Client: This site mixes exposed aromatic rings with acidic and basic side chains. How can a nanobody cover the rings and still satisfy the charges?

The target is a PEP-CTERM sorting domain-containing protein from Cyanophyceae: MNKYTSFLALAAAVGFLGAPVSANAFTLGGVINGEADFNKLGATIDVAAEGRIGDLSGAAEHEFNIHYDNENGHQIVPTEYRSFDWVNGQGEDFTLTFDDGTLTYEIGGKTLEYSITDTLNDLFIRTTARKQDNSVVVDNLILNGQAIAENSSFTCSEGCDYWNSSQYLWLTDLEESFTLTGTTTMTWTGDPRDLKDKDNPAPHRSELAFQVKLGDVIIGEGLADELATVPEPVSMSLFSVGVVSLAMASLRRQQKG

The starting nanobody, numbered sequentially rather than by an antibody scheme: QVKLEESGGGLVQAGGSLRLSCAASGRIDDIDVMGWFRQTPGKERELVAAINWLDSTAHYADSVKGRFTISRDNAKSTVYLQMNSLKPEDTAVYYCAADFDEFFKIYWGPGTQVTVSS

Consultant: That takes matching side chains to each patch. All structures and outcomes here are computed, and real binding may differ.

Client: Estimate what p.Asp55Ser/p.Phe103Tyr does to binding.

Consultant: It likely impairs it. In CDR2, Ser55 loses aspartate's hydrogen bond to the target's Tyr162 backbone. In CDR3, ring 103 moves from target Ile45 to His74. The binder shifts, and neither change can be blamed alone.

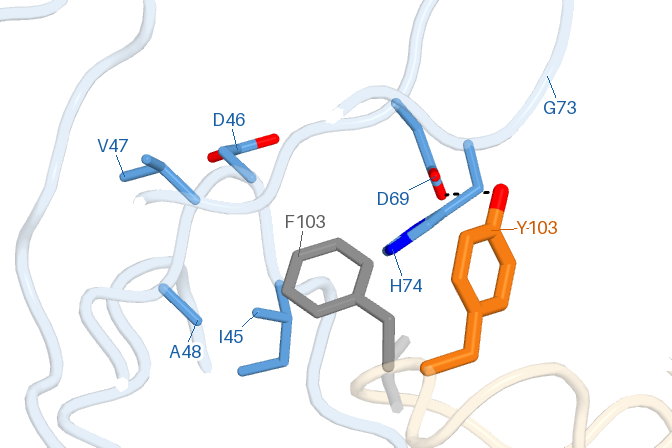
Position 103 in p.Phe103Tyr near target Ile45 and His74, with the old side chain gray, the new orange and target residues blue. Throughout, dashed lines are the polar contacts of just the one model drawn; only those that persist from model to model count as bonds in the text.

Client: Should we expect improvement from p.Asp99Met/p.Ile106Asn?

Consultant: Yes, improvement is expected. Both original CDR3 residues only graze target Asn39. As the binder resettles, Met99 lies against target Tyr162 and Trp163, and Asn106 hydrogen-bonds to Asn39. Methionine plausibly suits the rings and an amide suits an amide, though their contributions are unseparated. This becomes the running best.

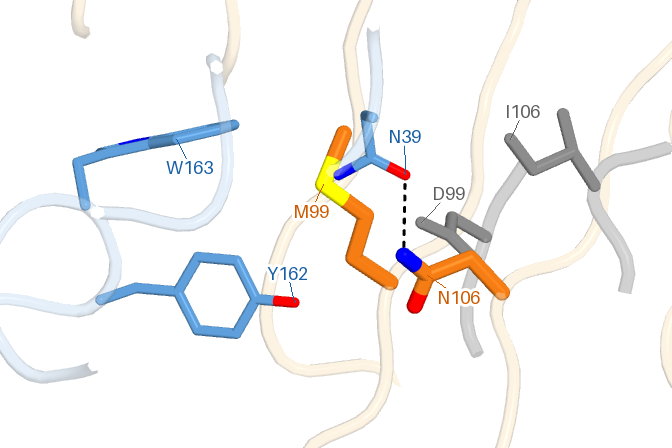
The p.Asp99Met/p.Ile106Asn changes with target Asn39, Tyr162 and Trp163.

Client: I only have budget for better binders. Does p.Asn106Val qualify?

Consultant: It doesn't; predicted binding drops sharply. Valine cannot make the hydrogen bond to target Asn39 and finds no lasting partner. Like the original isoleucine, it probably lacks the polarity this spot favors.

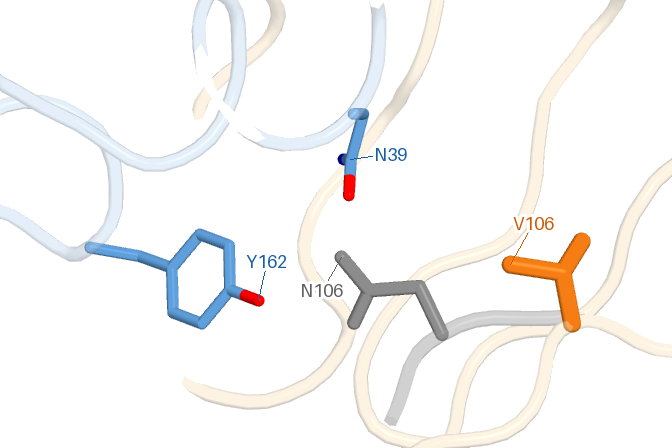
The p.Asn106Val change with target Asn39 and Tyr162.

Client: What is your estimate for p.Tyr107Gln?

Consultant: Likely a severe impairment. CDR3's Tyr107 hydrogen-bonds to target Asp69, whereas glutamine makes no stable contact, perhaps for lack of reach. The binder moves and also loses its Asn106 bond to target Asn39.

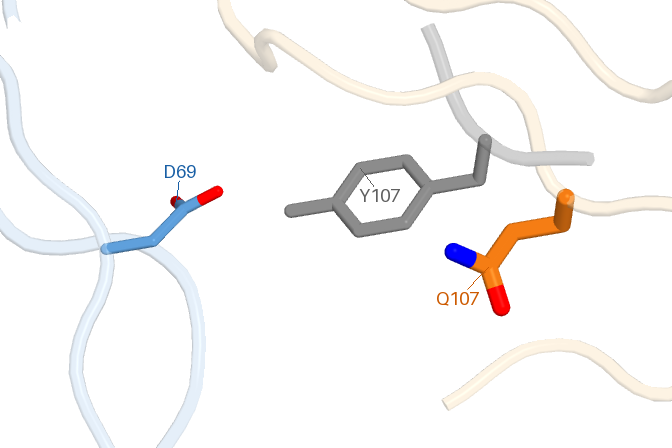
The p.Tyr107Gln change with target Asp69.

Client: Would p.Leu54Ile/p.Lys105Arg improve the binder?

Consultant: No, expect a steep decline. Residue 54 in CDR2 still touches target Ala202. Arg105 in CDR3 keeps lysine's salt bridge to target Asp69 and adds a bond to the Ile45 backbone. The binder shifts and sheds framework contacts with target Asn39 and Lys40, but the local contacts don't explain the decline.

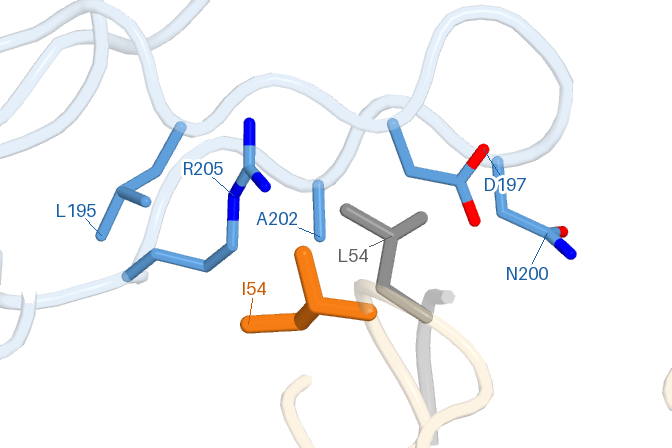
Position 54 in p.Leu54Ile near target Ala202 and Arg205, with the old binder overlaid on the new pose.

Client: Does p.Phe104Ser merit funding?

Consultant: It does; predicted binding goes up. CDR3's Phe104 spreads across target Ile45 through Ala48, His67 through Asp69, and His74. Serine covers less but keeps the backbone bond to target Lys213 and adds a hydrogen bond to Asp69. The binder's Lys105 loses its salt bridge, while CDR1 and CDR2 gain bonds to the target. A small polar residue may let the loops seat better. This mutant is now the running best.

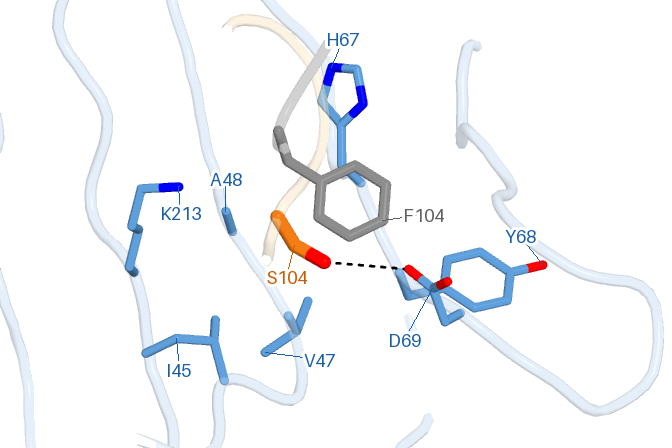
The p.Phe104Ser change with target Val47, Ala48, His67, Asp69 and Lys213.

Client: How would you rate p.Leu54Ile alone?

Consultant: It likely maintains binding. Isoleucine keeps leucine's contacts with target Pro203 and His204, though not Arg205. That casts suspicion on Arg105 in the earlier pair, although the background differs. Leu54 stays.

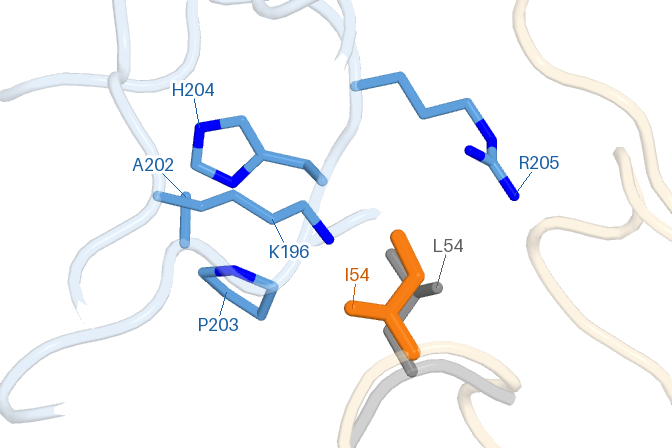
The p.Leu54Ile change with target Pro203, His204 and Arg205.

Client: If we introduce p.Asp30Glu, should binding improve?

Consultant: No, expect no meaningful change. Either residue at this CDR1 position bonds to target Arg205 through its backbone, so side-chain length probably matters little. Asp30 stays.

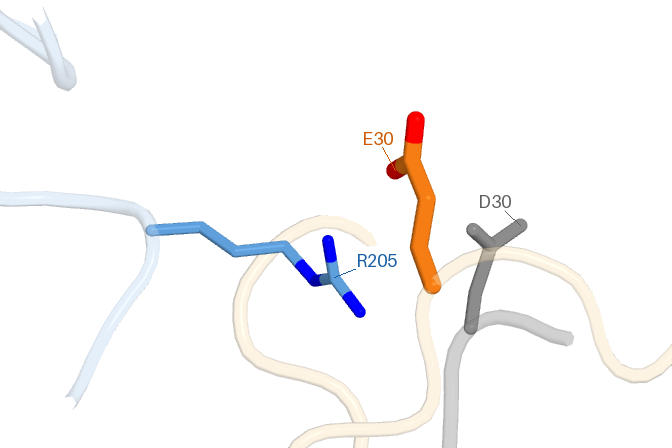
The p.Asp30Glu change with target Arg205.

Client: Is p.His59Phe worth the expense?

Consultant: It isn't; predicted binding falls heavily. In CDR2, phenylalanine keeps histidine's contact with target Trp163 and adds Ala36. However, the binder shifts, and Phe103 loses its backbone bond to target Lys213. The extra hydrophobic contact may come at the cost of fit elsewhere.

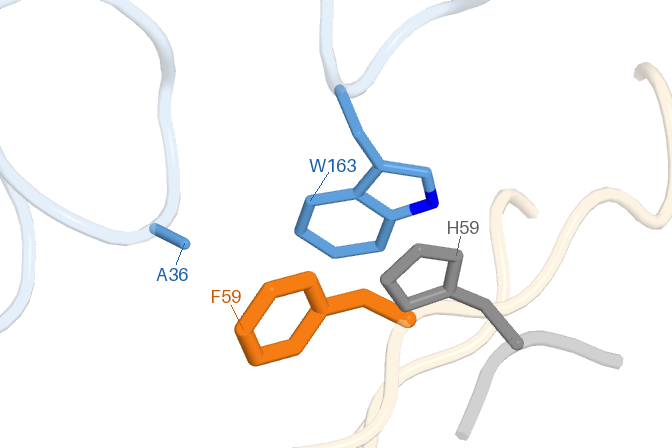
The p.His59Phe change with target Ala36 and Trp163.

Client: Estimate the effect of p.Glu102Gln.

Consultant: Binding likely holds steady. In CDR3, glutamine gives up the salt bridge to target Arg52 but still rests against Arg52 and Arg205 and keeps its backbone bond to His67, despite some repositioning. The charge seems dispensable, though Glu102 stays.

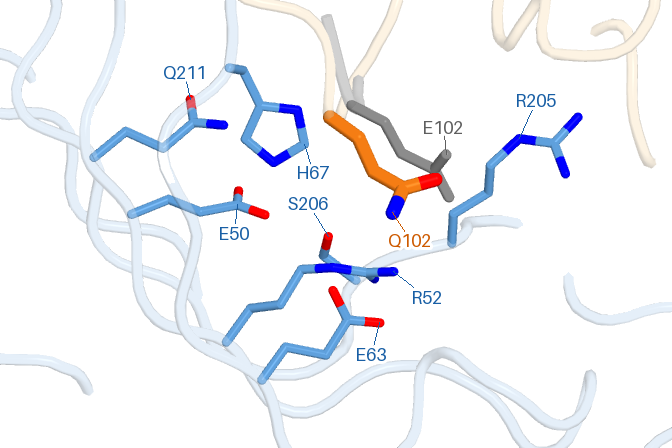
The p.Glu102Gln change with target Arg52, His67 and Arg205.

Client: Should we expect a gain from p.Met99Leu/p.Phe103Leu?

Consultant: No, expect a large decline. Leu99 keeps target Asn39 but loses Tyr162. Leu103 touches more of the target than phenylalanine does, yet loses the backbone bond to Lys213. The binder moves, and CDR1 bonds to target Arg205 break. Either change could be responsible.

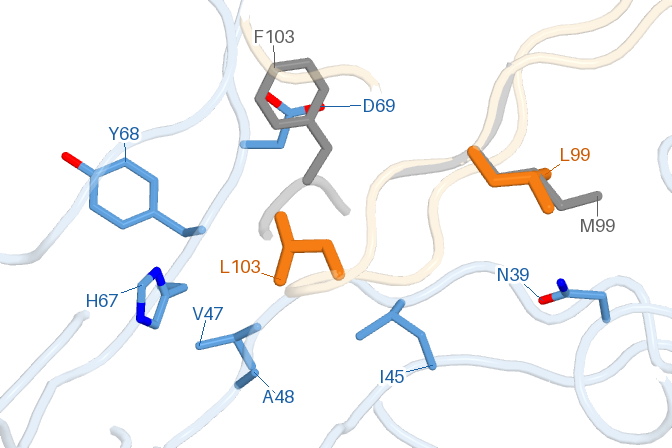
The p.Met99Leu/p.Phe103Leu changes near target Asn39, Val47 and His67, with the old binder overlaid on the new pose.

Client: Does p.Tyr107Phe qualify for the budget?

Consultant: It doesn't; modelled binding goes far down. Removing just the hydroxyl eliminates the hydrogen bond to target Asp69, with no other contact lost. Taken with the glutamine result, this suggests the ring positions a donor that the carboxylate needs.

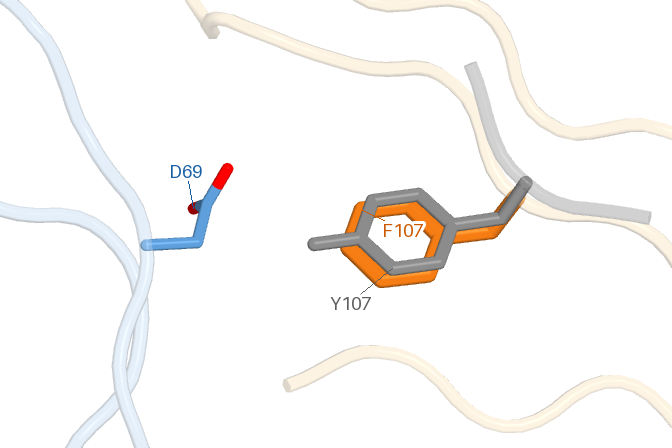
The p.Tyr107Phe change with target Asp69.

Client: What do you estimate for p.Val33Ala/p.Lys105Gly?

Consultant: Likely a major impairment. In CDR1, Ala33 still touches target Tyr162 and Trp163, but Gly105 leaves Asp69 and only brushes Ile45. The binder shifts, bringing its Asp101 near the similarly charged target Glu35. Lost bulk or a floppier CDR3 could be the cause; the pair doesn't distinguish them.

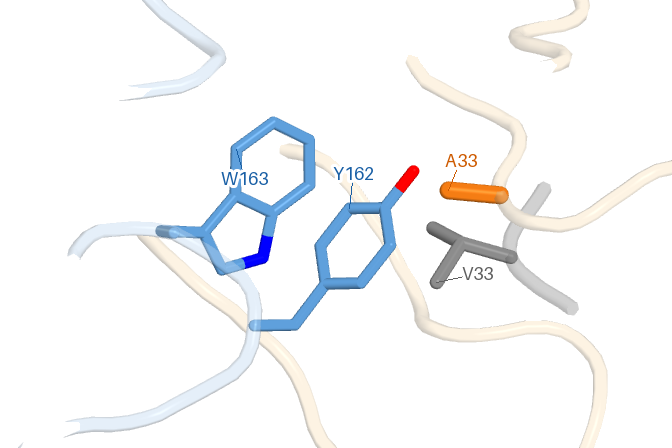
The p.Val33Ala change with target Tyr162 and Trp163.

Client: Would introducing p.Asp101Thr help?

Consultant: No, expect a pronounced decline. CDR3's Asp101 forms salt bridges with target Arg126 and Arg130, plus a backbone bond to Gln211. Threonine bonds to target Tyr162 and Lys213 instead, and the displaced binder loses several CDR1 bonds. The arginine pair appears to need a negative partner.

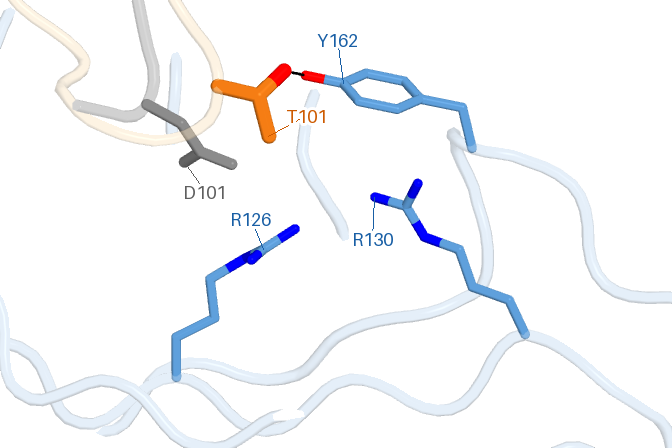
The p.Asp101Thr change near target Arg126, Arg130 and Tyr162, with the old binder overlaid on the new pose.

Client: Should I pay for p.Val33Thr/p.Asp101Gln?

Consultant: No; predicted binding drops a long way. Thr33 keeps target Trp163 but loses Tyr162. Gln101 leaves both arginines for target Glu35, Asn39 and Tyr162 as the binder moves. This fits a need for charge at 101, though Thr33 may contribute.

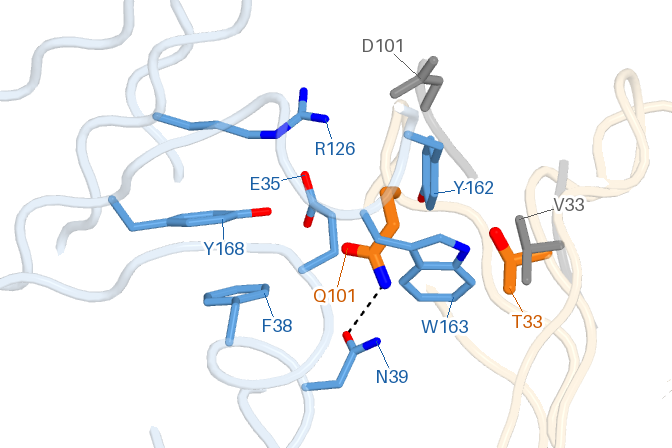
The p.Val33Thr/p.Asp101Gln changes with target Glu35, Asn39, Arg126, Tyr162 and Trp163.

Client: Estimate how p.Tyr107Met affects binding.

Consultant: It likely impairs it, though less than glutamine or phenylalanine. Methionine cannot replace the hydrogen bond to target Asp69, and binder residues 103 and 104 lose their backbone bonds to Lys213. The contacts don't explain the milder penalty.

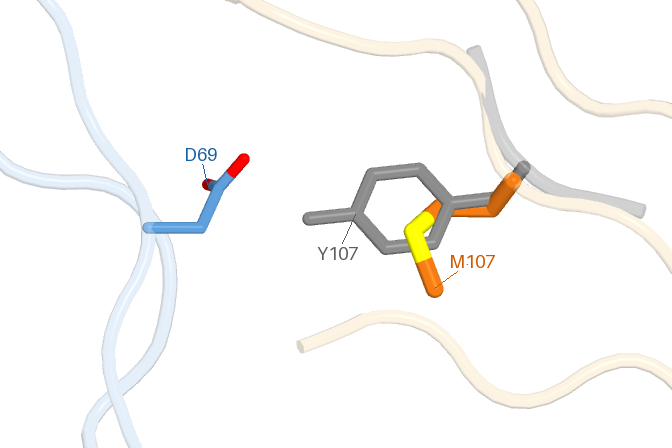
The p.Tyr107Met change with target Asp69.

Client: Which design is best overall?

Consultant: The one carrying p.Asp99Met/p.Phe104Ser/p.Ile106Asn. It is predicted to bind far better than the start, with a confidently modelled interface.

Its sequence is: QVKLEESGGGLVQAGGSLRLSCAASGRIDDIDVMGWFRQTPGKERELVAAINWLDSTAHYADSVKGRFTISRDNAKSTVYLQMNSLKPEDTAVYYCAAMFDEFSKNYWGPGTQVTVSS

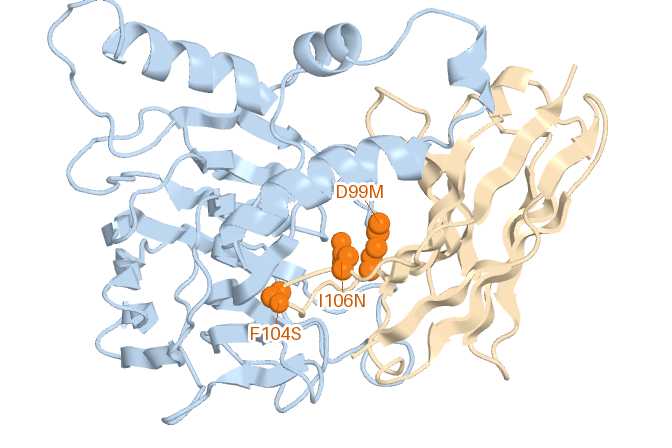
The final complex, with the target pale blue, the binder pale orange and side chains that differ from the start as orange spheres.

Client: So what does this target want from a binder?

Consultant: The predictions favor a CDR3 with well-placed polar groups: Asp101 for target Arg126 and Arg130, Asn106 for Asn39, and Tyr107 and a small Ser104 for Asp69. The target's Tyr162 and Trp163 patch is covered by the binder's Val33 and Met99, with His59 alongside, while CDR1 backbone bonds hold target Arg205. Keeping Phe103 and Lys105 looks prudent, though they change only in pairs.

The binder appears to tolerate Glu30, Ile54 and Gln102. The predictions argue against neutralizing 101, making 106 hydrophobic, replacing Tyr107, or putting phenylalanine at 59 or 104, even where a ring touches more of the target.